Designing a nanobody against a bacterial HMA domain

The target is a bacterial HMA domain-containing protein: MIQVKTSAKCAGCVAKIAEQLHTFLTPEQWSIDLSSPDKLLTVKADVPAEKVVEAVRAAGFKAELL

We start from this nanobody: DVQLVESGGGLVQPGGSLRLSCAASESISRIDLMAWYRQGPGEQRELVAVILRNGATDYADSVKGRFTISRDNAKNMVYLLMSNLRPEDTAVYYCNRISGGPWGQGTQVTVSS

The predicted pose of the binder on its target:
């Protein structure tokens, strides 16, 4: 399980991140908890954690692997 | 896998309103995000509106103030209320999880006098 702290704060932010993630993940393999202060992205897939971080940054947001 | 079926399209006059429906085959309460896309003649599919599990929404600039996305988790439905429709809103509308595919059949909206 991969967890990434993100700077996402809105539905549009999540949609942009989703577009990047969906090049290598299915919608069932991830979620973002906007109710938390960390806006935590959780990924349940056998992929490199760096690829997840890169996807968030490519969408235009900060990412910190936990 | 969740199947999504669009309905509610039709022929409407400029300035008119329609409500599109998206029926999901499974509970949508766990699906983090649902979206409406549209594809006009000869155009690429574009994101129109998005709604998250917590109810947060966002819209394409071209539809802001005219369209409202909503979800009813108890009925496994996502809706798009379209108001003040214009000819440029003519398109096939799709609901999707921003998955890039597979796409449903969509529902045709035609805005013409």
């Amino acid at each position: 399980m991969i967890q990434v702290k993100t700077s996402a704060k809105c539905a549009g932010c999540v949609a942009k991140i989703a577009e990047q993630l969906h090049t290598f993940l299915t919608p069932e393999q991830w979620s973002i908890d906007l109710s938390s202060p960390d806006k935590l992205l959780t990924v349940k897939a056998d992929v490199p954690a760096e690829k997840v971080v890169e996807a968030v940054r490519a969408a235009g947001f900060k990412a910190e692997l936990l | 896998d969740v199947q999504l079926v669009e309905s509610g399209g039709g022929l409407v006059q400029p300035g008119g309103s329609l409500r599109l429906s998206c029926a999901a085959s499974e509970s949508i309460s766990r699906i983090d995000l649902m979206a409406w896309y549209r594809q006009g003649p000869g155009e690429q599919r574009e994101l129109v509106a998005v709604i998250l599990r917590n109810g947060a929404t966002d819209y394409a600039d071209s539809v802001k103030g005219r369209f409202t996305i909503s979800r009813d988790n108890a009925k496994n439905m996502v809706y798009l209320l379209m108001s003040n429709l214009r000819p440029e809103d003519t398109a096939v509308y799709y609901c999707n999880r921003i998955s890039g595919g597979p796409w449903g059949q969509g529902t045709q909206v035609t805005v013409s006098s």

Residues are numbered sequentially along each chain, without an antibody numbering scheme. Every structure and change in binding here is a computational prediction, not an observation.

The nanobody's L33, V50, L52, D58 and I98 lie along a target helix running through A11, G12, V14, A15, A18 and E19. Its D58 hydrogen-bonds to the backbone of target G12, and the backbone of its I98 to target H22. Binder D32 meets a neighbouring strand, and binder R97 reaches a loop.

1. We begin with N54S in CDR2 and S99P in CDR3. N54 grazes target L34, and S99 grazes target H22. Does this mutant improve predicted binding? No, it is a regression. The model cannot place it reliably. Proline may constrain the backbone beside binder I98, but the two replacements cannot be separated.

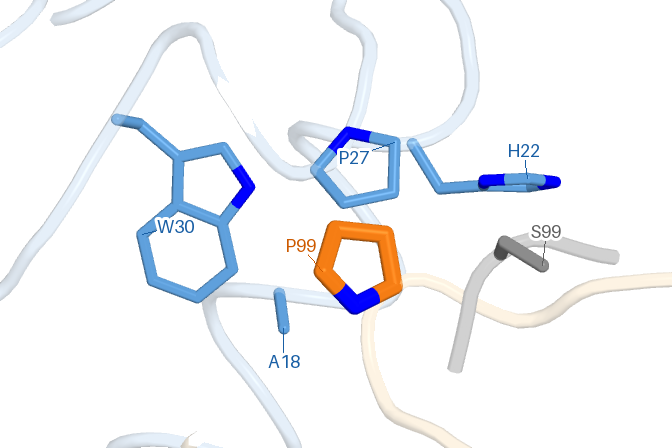
S99P near target A18, H22, P27 and W30, with the old side chain gray, the new one orange and target residues blue. In every panel, a dashed line is a polar contact in that particular model; some don't hold up in repeat predictions, and the text doesn't count them.

2. Next come D32L in CDR1 and V50M in CDR2. D32 rests against target S31 and hydrogen-bonds to the backbone of target I32, while V50 meets target A11 and A15. Is predicted binding tighter or looser? Much looser. No dependable binding geometry emerges. Losing the hydrogen bond or crowding the helix with methionine could be responsible.

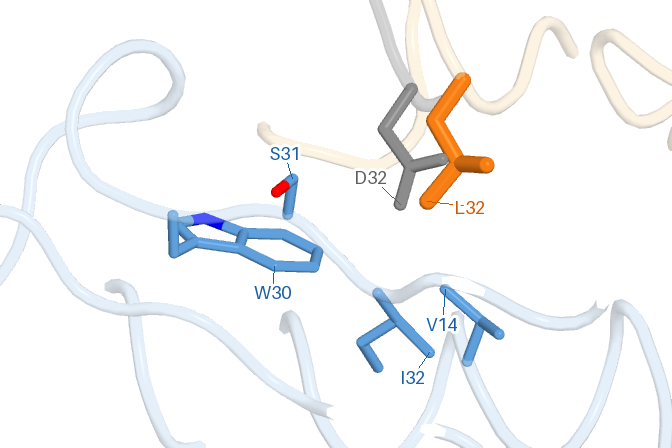
D32L beside target V14, W30, S31 and I32.

3. R53K changes a CDR2 residue with no lasting target contact. Is this mutant predicted to bind worse than the starting design? No, it is about equivalent. Lysine also stays clear of the target, and exchanging positive side chains away from the interface probably changes little. We keep the original.

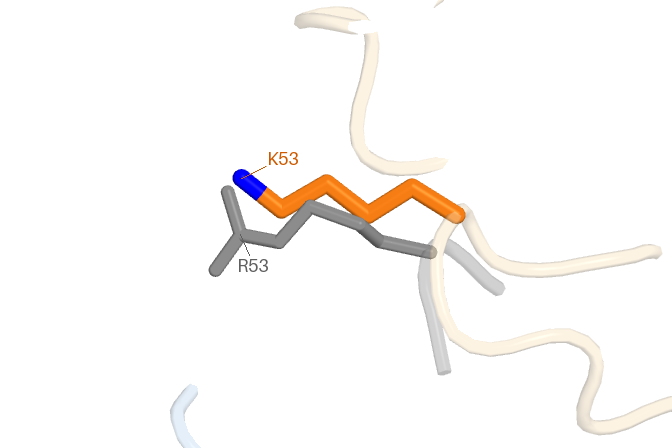
R53K, with no target residue close enough to draw.

4. Now R53K is paired with I31L in CDR1. Neither original residue consistently touches the target. Is the pair likely to harm predicted binding? No, it is likely neutral. Both conservative replacements remain out of contact, and neither is kept.

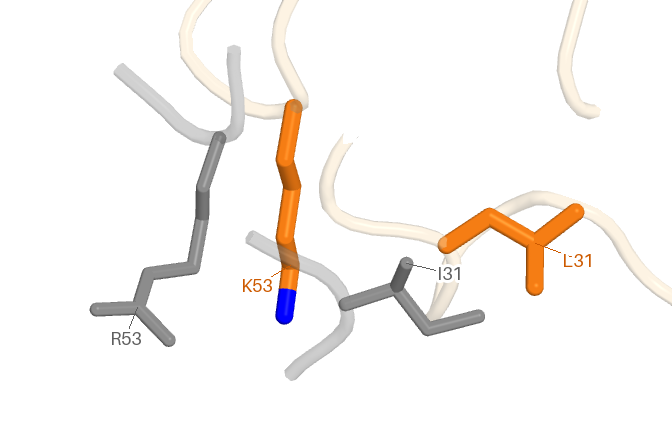
I31L and R53K, with no target residue close enough to draw.

5. Take I31L with D32M. Binder I31 is off the interface, while D32 has its contact with target S31 and its hydrogen bond to target I32. Which way does predicted binding move? Upward. M32 gives up the hydrogen bond but spreads across target V14, W30, S31 and I32, and L31 now meets target P27 and E28. Flexible, nonpolar methionine plausibly suits this largely hydrophobic patch between helix and strand. I31L showed no benefit in the previous mutant, which points toward M32, although they may cooperate. We carry both forward as the best design so far.

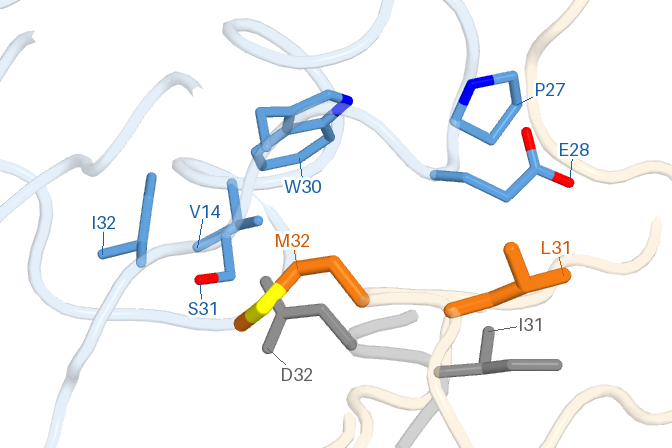
D32M and I31L against target V14, P27, E28, W30, S31 and I32.

6. In CDR3, R97 lies against target P27 and forms a salt bridge with target E28. Does R97I improve predicted binding? No, it is a step back. Isoleucine keeps the proline contact but cannot pair with glutamate, and in this setting nothing appears to repay that loss. Arginine stays.

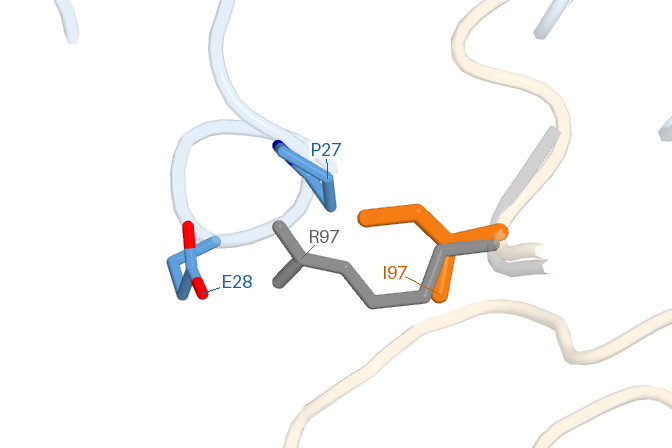
R97I beside target P27 and E28.

7. Consider A56M in CDR2 with G101S in CDR3. A56 only brushes target A11, and G101 has no persistent contact. Tighter or looser, by prediction? Tighter. M56 reaches target C10 and L34, while S101 stays off the target. Elsewhere, the backbone of binder R97 gains a hydrogen bond to target H22, and binder L31 leaves target P27. Added nonpolar contact or a resettled CDR3 could explain the gain, so neither replacement gets sole credit. Both join the best design so far.

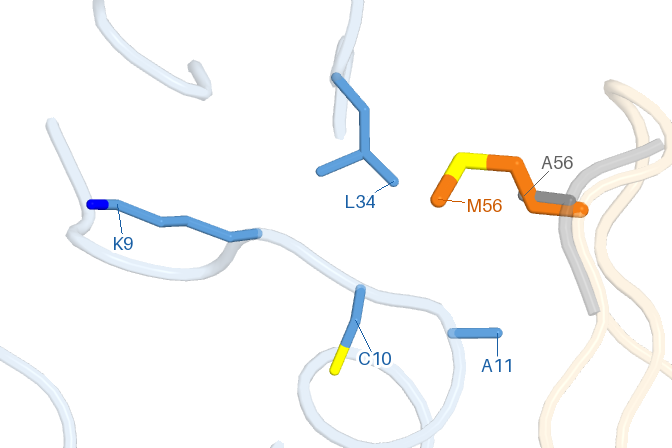
A56M near target K9, C10, A11 and L34.

8. We try R97I on this background. R97 now has its backbone hydrogen bond to target H22, alongside the contacts with target P27 and E28. Is the mutant predicted to bind worse than the best design so far? No, it is far better, and we keep it.

I97 loses the salt bridge but holds target H22 and P27. Binder L31 regains target P27, and binder M32 takes over target L34 from M56. Binder E26 also approaches the like-charged target E28, hardly an obvious benefit. Perhaps, with the backbone already anchored, a compact hydrophobic side chain lets CDR1 settle closer. The contacts do not fully explain the reversal from mutant 6, but a replacement's effect evidently depends on the rest of the binder.

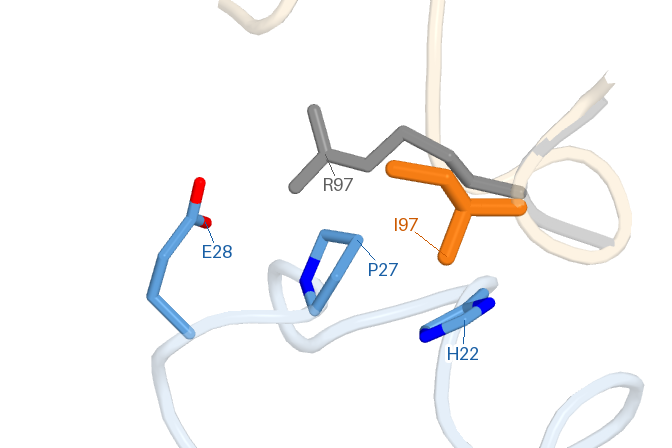
R97I beside target H22, P27 and E28.

9. Now try M32Y with M56T. M32 covers target V14, W30, S31, I32 and L34, and M56 touches target C10. Is this likely to harm predicted binding? Yes, severely. Y32 gains a hydrogen bond to the backbone of target I32 but loses L34, and T56 merely skims target A11. Binder L31 and L33 lose target P27 and A15, respectively. A rigid ring may unsettle CDR1, or threonine may be too short; the new hydrogen bond does not compensate.

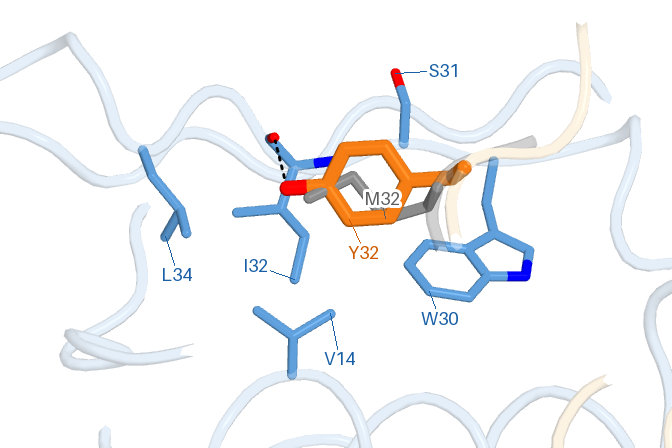
M32Y among target V14, W30, S31, I32 and L34.

10. I97 sits against target P27, with its backbone bonded to target H22. Which way does I97N move predicted binding? Downward. Asparagine preserves both interactions, though target L34 passes from binder M32 back to M56. A polar amide is probably a poorer partner for the proline ring, even when the contacts look alike.

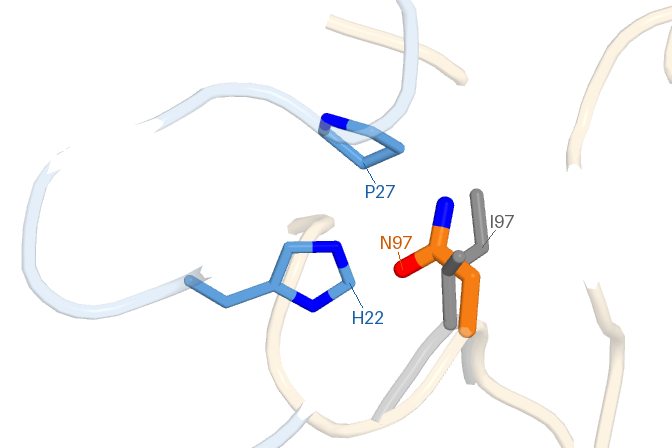
I97N beside target H22 and P27.

11. Farther along CDR3 come S99R and G100D. Both original residues lightly touch target H22, and G100 also brushes target P27. Is the mutant a predicted improvement? No, it is a large regression. R99 reaches target P27 and D100 grazes target H22, but binder M32 loses target L34 and binder L33 loses target W30. Binder M56 and I98 pick up target L34 and A15, respectively. The interface seems to shift at CDR1's expense, and this pair cannot tell us which replacement causes it.

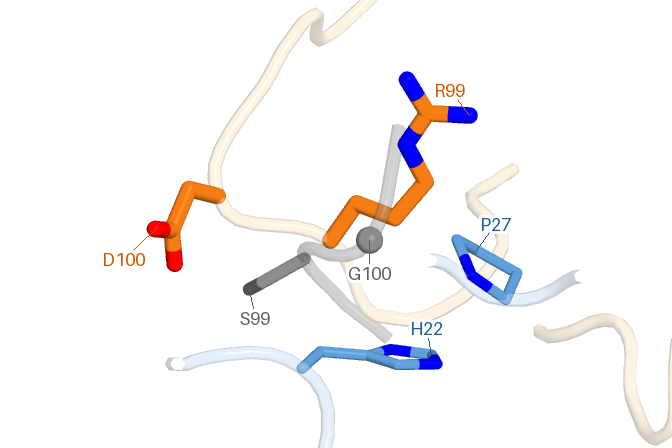
S99R and G100D near target H22 and P27.

12. In CDR2 we make G55D and M56Q. G55 has no regular target contact, while M56 rests on target C10. Is predicted binding tighter or looser? Neither, really. D55 stays clear, and Q56 lightly brushes target K9, C10, A11 and L34. Glutamine has roughly methionine's reach, so length may matter more here than hydrophobicity. The best design so far is unchanged.

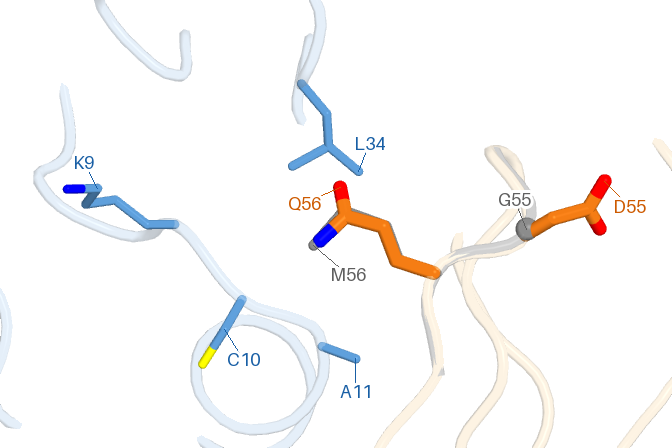
M56Q and G55D near target K9, C10, A11 and L34.

13. G100 sits at the fringe of target H22 and P27. Is G100S predicted to bind worse than the best design so far? Yes, it is worse. Serine retains only a glancing contact with target P27, and binder E26 moves away from target E28. Those changes explain little. The loop may need glycine's backbone freedom or its lack of a side chain.

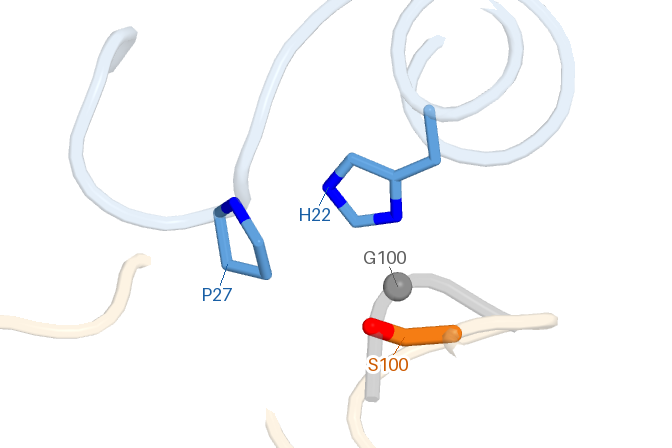
G100S near target H22 and P27.

14. L52 in CDR2 lies against A11 and V14 on the target helix. Is L52W likely to harm predicted binding? Yes, greatly. The model finds no trustworthy arrangement for the complex. Tryptophan's double ring is probably too bulky for the space that leucine fills.

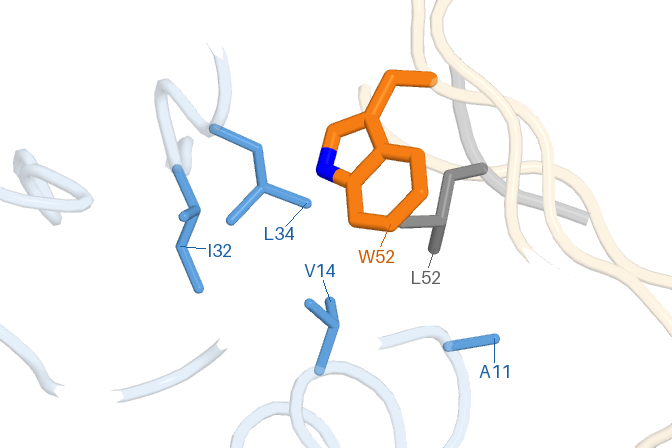
L52W near target A11, V14, I32 and L34.

15. Now G100D comes alone, replacing the glycine that skims target H22 and P27. Which way does predicted binding move? Sharply downward. D100 grazes target H22 and T23, and the shifts of mutant 11 recur, including the loosening of CDR1 from target W30 and L34. G100D could therefore account for that earlier result without S99R. As with serine, losing glycine may strain the loop, and negative charge may add to the cost.

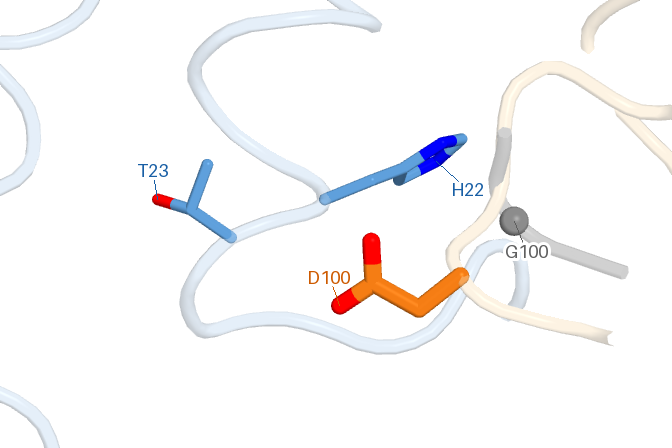
G100D near target H22 and T23, with the old binder laid onto the new pose.

16. Take L33W in CDR1 with V50I in CDR2. L33 nestles among target V14, A15, A18 and W30, while V50 now only grazes target A11 and A15. Does the mutant improve predicted binding? No, it falls far behind. Its position on the target becomes uncertain. Both replacements add bulk against the helix; tryptophan at the enclosed position is the likelier obstacle, though it is not tested alone.

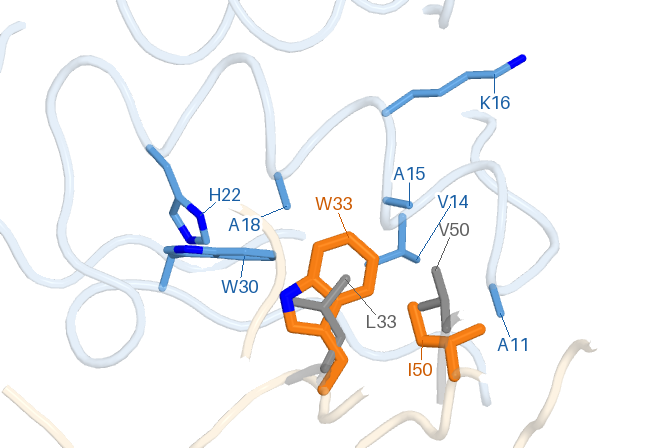
L33W and V50I facing target A11, V14, A15, A18, H22 and W30.

17. Next are M32L and, in CDR2, D58Q. M32 spans the patch from target V14 to L34, and D58 meets target A11 and G12, hydrogen-bonding to the glycine backbone. Tighter or looser, by prediction? Looser. Q58 preserves aspartate's contacts, but L32 misses target L34, and binder L31 loses target P27. Branched leucine may lack methionine's reach, although a cost from D58Q cannot be excluded.

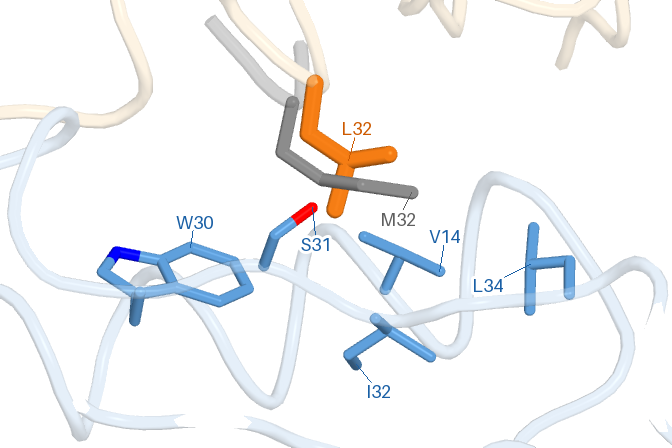
M32L among target V14, W30, S31, I32 and L34.

18. M32D and M56A restore starting residues in place of the methionines that contact the target's strand patch and its C10. Is the mutant predicted to bind worse than the best design so far? Yes, far worse. D32 recovers the hydrogen bond to target I32 and still touches target W30 and S31, but loses V14 and L34. A56 just brushes target A11. Although binder L52 gains target L34, the result suggests that nonpolar coverage is worth more than the restored bond.

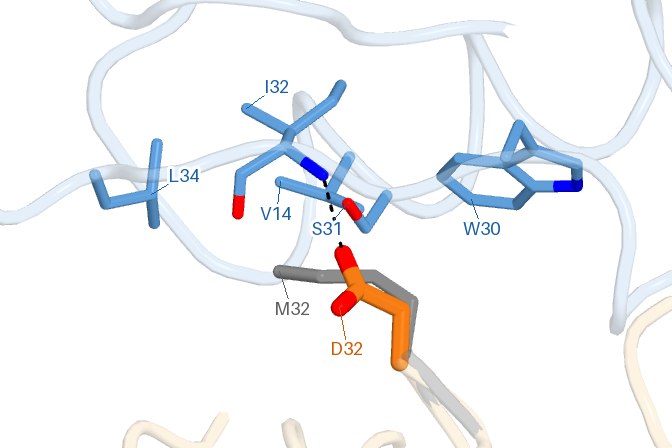
M32D among target V14, W30, S31, I32 and L34.

19. Consider L52E with I97F. L52 meets target A11 and V14, while I97 holds target P27 and H22. Is the pair likely to harm predicted binding? Yes, badly. No reliable complex is predicted. Burying a charge against the nonpolar helix face would be costly, and phenylalanine might crowd the target loop; either could be responsible.

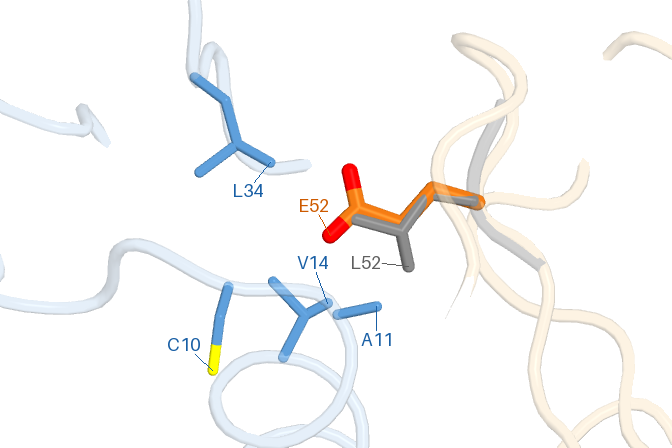
L52E near target C10, A11, V14 and L34, with the mutant laid onto the earlier design's pose.

The best design overall is mutant 8, carrying I31L, D32M, A56M, R97I and G101S. It has a confidently modelled interface and is predicted to bind far better than the start: DVQLVESGGGLVQPGGSLRLSCAASESISRLMLMAWYRQGPGEQRELVAVILRNGMTDYADSVKGRFTISRDNAKNMVYLLMSNLRPEDTAVYYCNIISGSPWGQGTQVTVSS

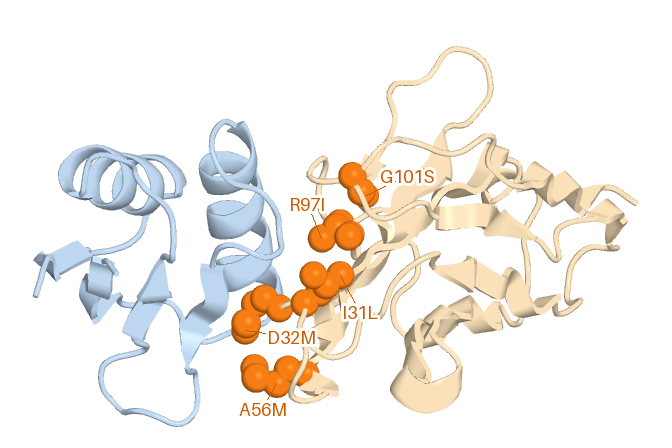
The final complex, with the target pale blue, the binder pale orange and side chains that differ from the start as orange spheres.

What, then, does this target want? The predictions favor well-fitted nonpolar side chains across its helix and neighbouring strand. At binder position 32 they favor flexible methionine, spanning target V14, W30, S31, I32 and L34. Binder L33 and L52 cover the helix, and L31 meets target P27 and E28. Position 56 appears to prefer a long side chain near target C10, with glutamine a possible alternative to methionine.

Around this core, binder D58 hydrogen-bonds to target G12, and the backbones of binder I97 and I98 to target H22, with I98 also covering target A18 and E19. Isoleucine is favored at 97 only once M56 and S101 are present, and glycine is favored at 100.

The predictions argue against tryptophan at 52, asparagine at 97, and serine or especially aspartate at 100. Less certainly, because the evidence comes from paired replacements, they disfavor bulk at 33, charge at 52, and trading M32's broad nonpolar contact for a hydrogen bond.